# Nanobody design review: a Spo0E family phosphatase

The target is the Spo0E family sporulation regulatory protein-aspartic acid phosphatase from Bacillota bacterium.

Target sequence: MQSKERTVMLRALQEEIEMLRQQLDEAYRASGCRTTAKVLEIGNKLDQKLVKYMRLHYEHLMPEGRLLPENRRQR

Starting nanobody, numbered sequentially rather than by an antibody scheme: QVQLVESGGGLVQVGGSLRLSCVVSGSISSTSNMGWYRQAPGKRREMVADIILGDIIVYAGSVKGRFTISRDNAKKTSYLQMNNVKPEDTGVYYCRLWDGSDYWGQGTQVTVSS

Backbone model:
Amino acid sequence: MQSKERTVMLRALQEEIEMLRQQLDEAYRASGCRTTAKVLEIGNKLDQKLVKYMRLHYEHLMPEGRLLPENRRQR
Amino acid sequence: QVQLVESGGGLVQVGGSLRLSCVVSGSISSTSNMGWYRQAPGKRREMVADIILGDIIVYAGSVKGRFTISRDNAKKTSYLQMNNVKPEDTGVYYCRLWDGSDYWGQGTQVTVSS
């Protein structure tokens, strides 16, 4: 039960994150590549969802302390 | 049926390098999460490096700057480049695939010797 609930939550978060990434990109381009209040608002929402996603994805594997992202993209 | 096969483990001297590979057989999404985890004797399995949500790379603090994760979607392969290895890197290294279901490889032993 908890494993299936985790899967549903992770998929929903993934969809929200992809939508927010797209909205952030659009807002950034619309502002002439400047950090506006709107860009910051979307970015903050995205960060909150990413933290929740990572906590849920690593829940039973995280050591005492926290897991922080280092890079956002593979090169 | 999805299967994960790790390779590249073995004995390596402190300060040396090793490259692990994980080949996925079966169908996978390009947006799946692929990562590497390890377990030392008497310890819990811990995340080492992960590629999530298509392109976000996450490293454990203890391996940052020494290890590099990558994936080749065409080959369905994940790689872990381990540089400047330390004794505390000794353990069994597991490949993980998350695509809505959780898949693990059998593990490959890495032993760092002085």

Every structure and outcome here comes from computational prediction, not from laboratory measurement.

## The CDR loops against the target

The first variant makes two mutations in the starting binder, N33K and D99R. In CDR1, N33 hydrogen-bonds to target Y53 and H57, while D99 in CDR3 only grazes target R11. The variant is predicted to lose affinity, so the starting design remains the template, the best design so far on which each variant is built. No reliable pose emerges. A long, charged lysine may be a poor substitute for the compact amide, though D99R could also contribute.

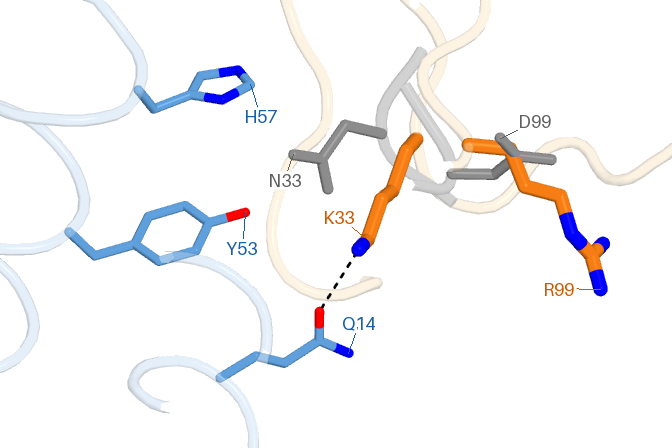
N33K and D99R near target Q14, Y53 and H57, with old side chains in gray, new ones in orange and target residues in blue. In every panel, a dashed line is a polar contact in that particular model; some don't hold up in repeat predictions, and the text doesn't count them.

I57T comes with G100S. Binder I57 rests against target N71, and the G100 backbone hydrogen-bonds to target T7. Relative to the template, the pair weakens the modelled association. The binder cannot be placed with confidence, but threonine offers less nonpolar surface, and serine may restrict a backbone shape that glycine allows.

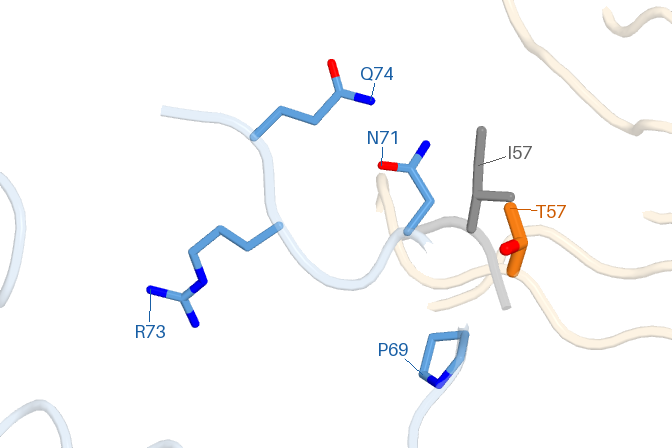
I57T beside target P69, N71, R73 and Q74.

I52G and V58L both alter CDR2, where I52 lies against target Y53 and V58 against target M54. Together they greatly decrease the binder's predicted affinity. The resulting pose is uncertain. Glycine removes a hydrophobic side chain and loosens the backbone, which seems a likelier cause than the milder change to leucine.

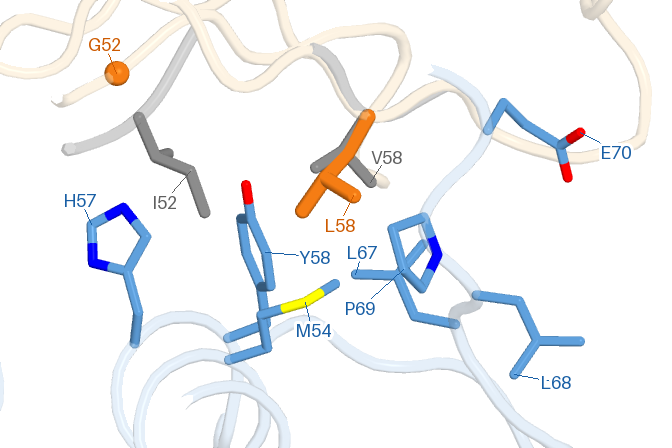
V58L and I52G laid onto the template's pose, near target M54, H57, Y58 and L67 through E70.

R96H and W98F both alter CDR3. R96 only skims target H57, Y58 and L61, while W98 sits against target T7, L10 and H57. With these mutations, the binder is expected to bind more tightly, and it becomes the template.

In a shifted pose, H96 packs against target L61, and F98 keeps target T7 and L10. Binder T31 gains hydrogen bonds to target Q14 and E18, and framework R45 bonds to the target L61 backbone. Binder V58 leaves target M54, and G100 loses its bond to target T7. The smaller side chains may let the binder seat better, though neither can be credited alone.

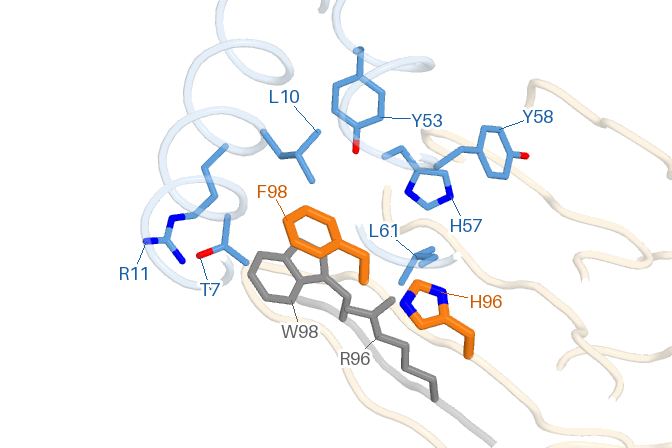
W98F and R96H among target T7, L10, H57, Y58 and L61.

## Salt bridges and hydrophobic contacts in CDR2 and CDR3

D55E and D102N change acidic binder residues that form salt bridges with target R21 and R6, respectively. After these mutations, the binder is predicted to show a loss in affinity relative to the template. E55 keeps its bridge, but N102 merely brushes target L61, and binder R45 loses its bond to that residue's backbone. Removing the charge at 102 is a plausible cause, although the longer glutamate may also matter.

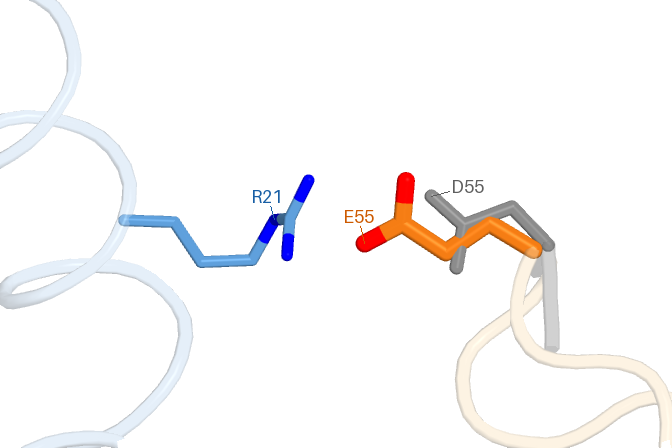
D55E beside target R21.

The next variant combines L53Y with F98L. Binder L53 nestles against target Q14, I17 and Y53, and F98 meets target T7 and L10. This variant loses a great deal of predicted affinity. It has no dependable pose, so one can only infer that tyrosine is too bulky at 53, or that leucine cannot replace the flat ring at 98.

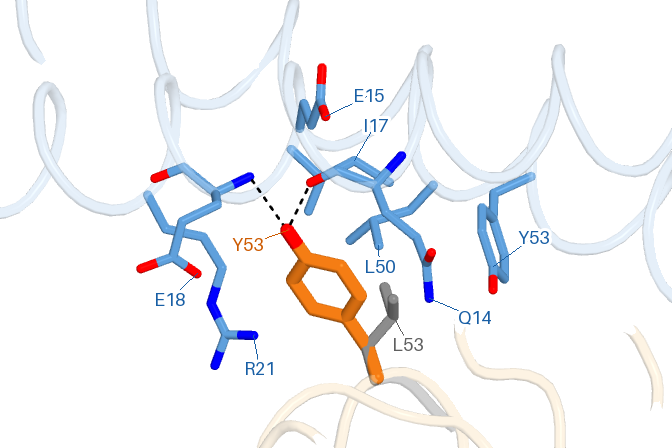
L53Y among target Q14, I17, E18, R21, L50 and Y53.

L53T and F98V put small, branched side chains at those same contacts. Relative to the template, they sharply weaken the computed association. Again the binder's placement is unresolved. Both replacements probably offer too little reach and nonpolar surface to cover the target's helices.

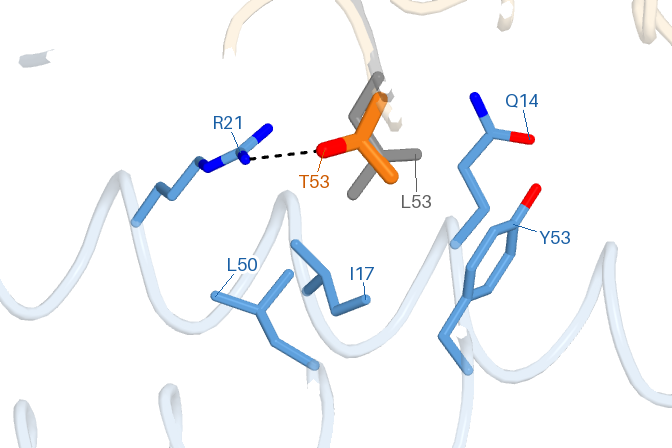
L53T facing target Q14, I17, R21, L50 and Y53.

I52N is paired with F98Y. In this template, I52 touches target Y53, M54, H57 and Y58, and F98 touches target T7 and L10. The changes markedly decrease the binder's predicted affinity. N52 hydrogen-bonds to target Y58 but packs only against M54, while Y98 meets target L10 and H57. Binder I56 gains target L50, but the bonds from T31 to target E18 and from R45 to target L61 disappear. The new hydrogen bond may be poor compensation for lost hydrophobic packing.

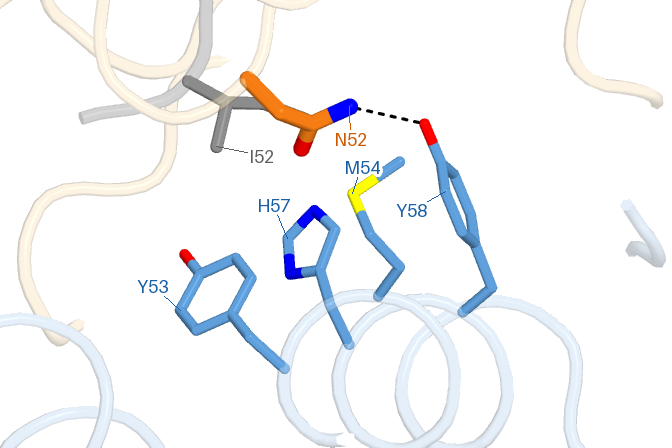
I52N against target Y53, M54, H57 and Y58.

## Around target Y53, H57 and Y58

N33I and D102Y replace polar contacts: N33 hydrogen-bonds to target Y53 and H57 and leans on the latter, and D102 pairs with target R6. With these mutations, the binder is expected to bind far less tightly. No trustworthy pose shows why, but isoleucine cannot form side-chain hydrogen bonds and tyrosine cannot form the salt bridge.

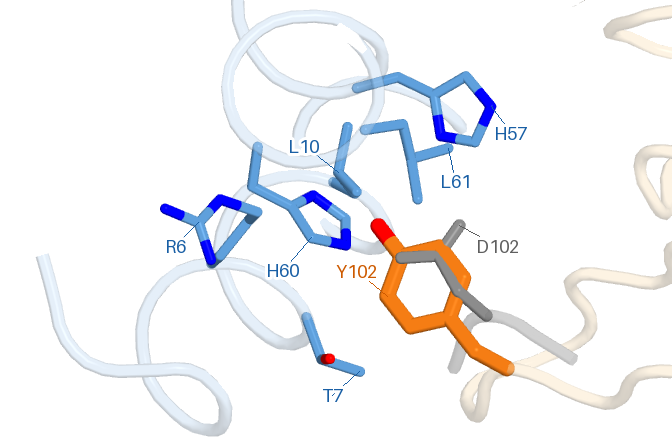
D102Y near target R6, T7, L10, H57, H60 and L61.

N33S and I52L act on a shared patch, where N33 bonds to target Y53 and H57 and I52 contacts target Y53, M54, H57 and Y58. After these mutations, the binder shows a predicted gain in affinity, and both are carried into the template.

The pose shifts, with S33 bonding to target Y53 and L52 covering target M54, H57 and Y58. Framework Y37 now hydrogen-bonds to target H57, binder S29 bonds to target Q14, and T31 packs against target E18, although F98 leaves target T7. A smaller polar residue beside a differently branched hydrophobic one may let the surrounding residues settle more favorably.

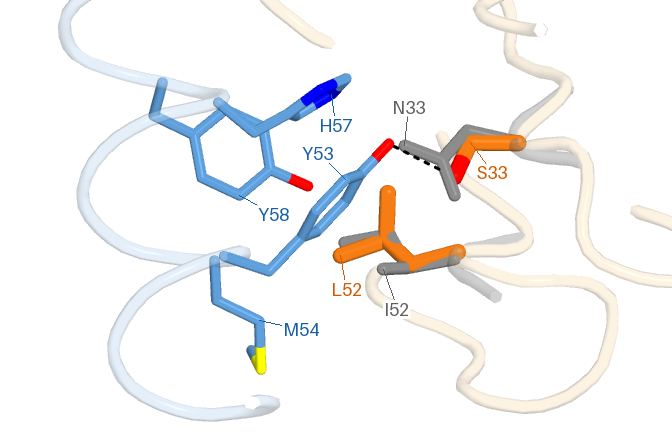
I52L and N33S at target Y53, M54, H57 and Y58, with the old binder laid onto the new pose.

D50I and I56K follow in CDR2. D50 hydrogen-bonds to target H57 and Y58 and rests on the latter, while I56 touches target L50. The variant suffers a large loss of predicted affinity and yields no convincing pose. Each mutation plausibly mismatches its surroundings, one removing a hydrogen-bond acceptor and the other putting a charge against leucine.

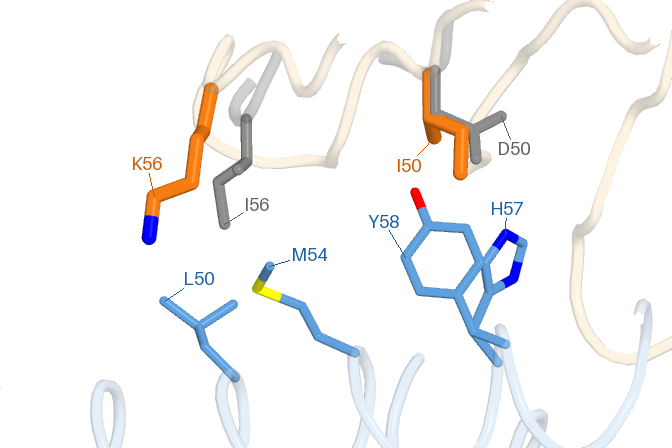
I56K and D50I laid onto the template's pose, near target L50, M54, H57 and Y58.

L52I restores the original isoleucine, alongside Y103K in CDR3. L52 covers target M54, H57 and Y58, whereas Y103 has no consistent target contact. Relative to the template, the pair greatly weakens the modelled association. The binder moves, and I52 trades target H57 for Y53. Binder S29, S33 and Y37 lose their hydrogen bonds, though D102 regains target R6. Branching at 52 may set how the binder sits, but an indirect effect of K103 cannot be excluded.

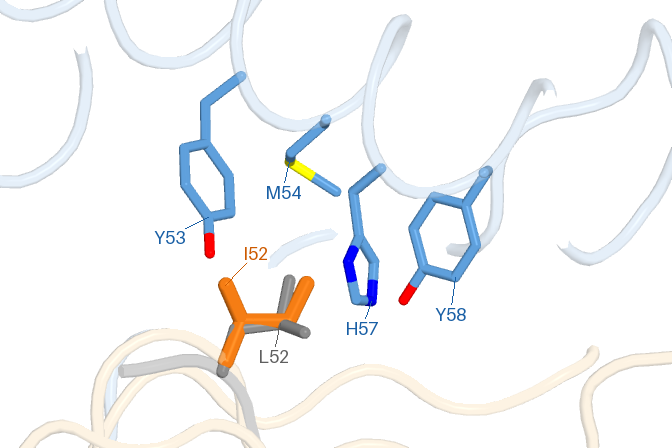
L52I at target Y53, M54, H57 and Y58, with the old binder laid onto the new pose.

## The helix bearing target Q14 and R21

S29N comes with L53F. In CDR1, S29 hydrogen-bonds to target Q14. L53 contacts target Q14, I17 and Y53, and its backbone bonds to target R21. These changes substantially decrease predicted affinity. F53 additionally reaches target L50 in an altered pose, and binder I57 picks up target E70 and Q74. However, N29 disengages, binder S33 and R45 lose their hydrogen bonds, and L52 leaves target H57. The larger ring may displace the binder from its other contacts.

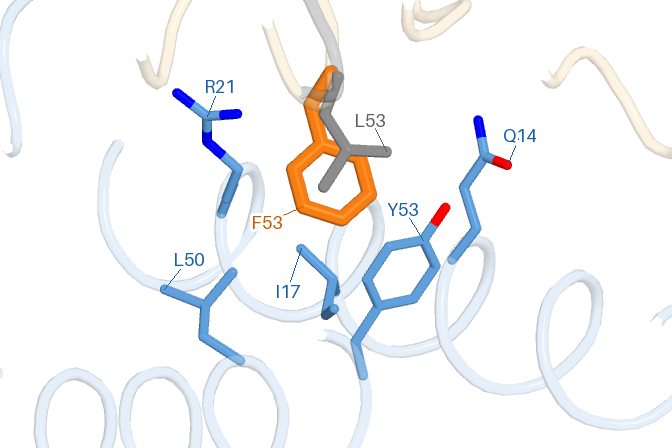
L53F among target Q14, I17, R21, L50 and Y53, with the old binder laid onto the new pose.

L53F is next combined with D55S, changing both the leucine against target Q14, I17 and Y53 and the aspartate paired with target R21. The binder is expected to bind much less tightly. F53 again adds target L50, while S55 scarcely reaches R21. As the pose moves, binder T31 loses its bond to target Q14, and L52 loses target H57 and Y58. Both F53 variants disturb L52, suggesting excess bulk, probably compounded here by the missing salt bridge.

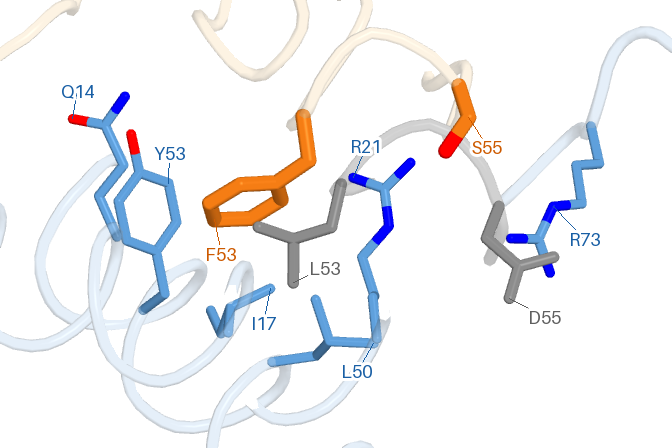
L53F and D55S near target Q14, I17, R21, L50, Y53 and R73.

T31S removes a methyl group and F98Y adds a hydroxyl. T31 bonds to target Q14 and touches E18, while F98 lies against target L10, R11 and Y53. After these mutations, the binder shows a large computed loss in affinity. In a shifted pose, S31 keeps its partners and Y98 hydrogen-bonds to the target backbone at T7 and R11. Binder M47 and V58 gain target P69, and D102 gains packing against target H60. These contacts do not explain the loss.

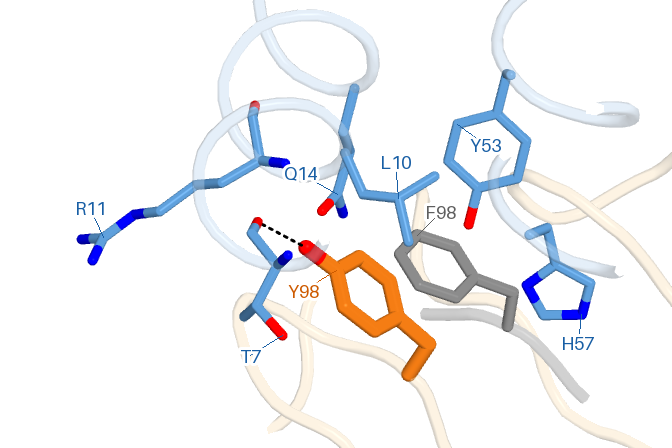
F98Y among target T7, L10, R11, Q14, Y53 and H57.

## Target Y53 and its neighbors

S33L is tried with Y103Q. S33 hydrogen-bonds to target Y53, and Y103 makes no lasting contact with the target. The variant is predicted to lose affinity heavily, and its pose is unreliable. Taken with the lysine and isoleucine variants, this suggests that position 33 suits a small polar side chain, although each carried a second mutation.

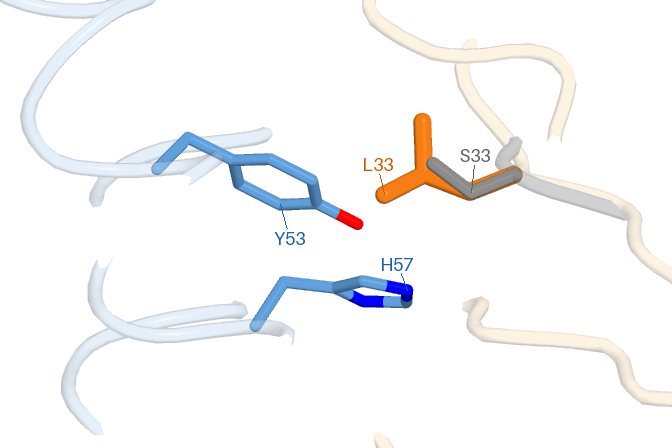
S33L laid onto the template's pose beside target Y53 and H57.

L52P and D55H change the leucine covering target M54, H57 and Y58 and the aspartate bridging to target R21. Relative to the template, they severely weaken the predicted association. P52 retains only target M54, and H55 touches target R21 without a salt bridge. Binder S29 and Y37 lose hydrogen bonds and M47 leaves target Y58. Reduced packing and lost charge pairing probably outweigh the contacts gained by binder T31 and D102.

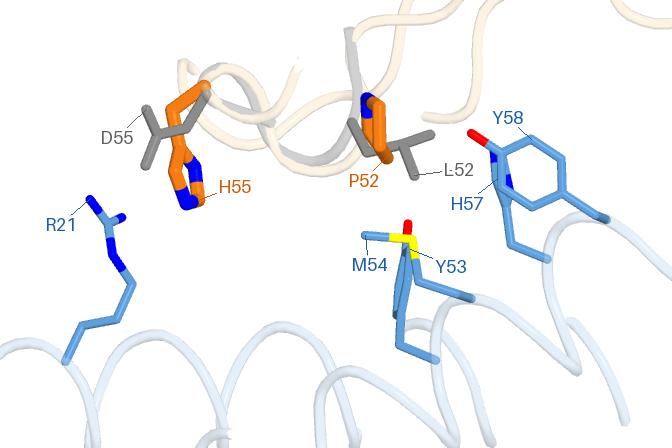
L52P and D55H near target R21, Y53, M54, H57 and Y58, with the old binder laid onto the new pose.

F98Q and G100D make CDR3 more polar. F98 contacts target L10, R11 and Y53, and the G100 backbone bonds to target Q14. The changes strongly decrease the binder's modelled affinity. Q98 touches target L10 and H57 and bonds to Y53, but D100 only grazes target T7 and R11. Target H57 loses its bonds to binder Y37 and D50, and target Q14 loses binder S29. The aromatic ring, the flexible glycine or both may help seat the loop.

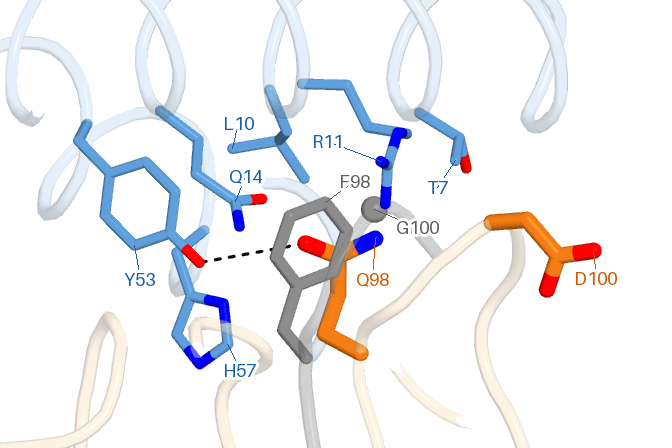
F98Q and G100D among target T7, L10, R11, Q14, Y53 and H57.

## The whole interface

The best design carries N33S, I52L, R96H and W98F. It is predicted to bind far better than the starting nanobody, with moderate confidence in the modelled interface.

Final sequence: QVQLVESGGGLVQVGGSLRLSCVVSGSISSTSSMGWYRQAPGKRREMVADILLGDIIVYAGSVKGRFTISRDNAKKTSYLQMNNVKPEDTGVYYCHLFDGSDYWGQGTQVTVSS

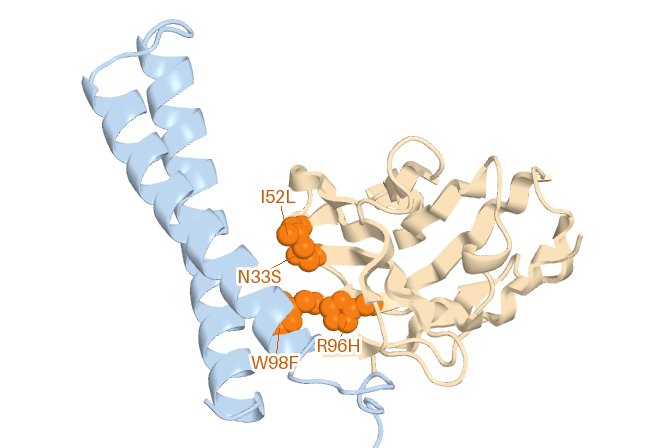
The final complex, with the target in pale blue, the binder in pale orange and the side chains that differ from the start as orange spheres.

The predictions favor closely fitted hydrophobic side chains on the target's helices: leucine at binder position 52 against target M54, H57 and Y58, leucine at 53 against target Q14, I17 and Y53, and phenylalanine at 98 against target L10, R11 and Y53. Binder H96 on target L61 and I56 on target L50 extend this packing.

Around these, the favored polar residues are short: binder S33 for target Y53, D50 for target H57 and Y58, and D55 for target R21. Binder S29, T31, D99 and the G100 backbone converge on target Q14, and framework Y37, R45 and M47 engage the target from H57 to M62.

The predictions disfavor long or hydrophobic residues at 33, glycine, proline or asparagine at 52, aromatic rings or threonine at 53, and aliphatic or more polar replacements for F98, even tyrosine. They also argue for keeping the aspartates at 50 and 55. Because every variant pairs its mutations, these preferences remain inferences. A new local contact often accompanies weaker predicted binding, so judge each mutation by what happens across the whole interface.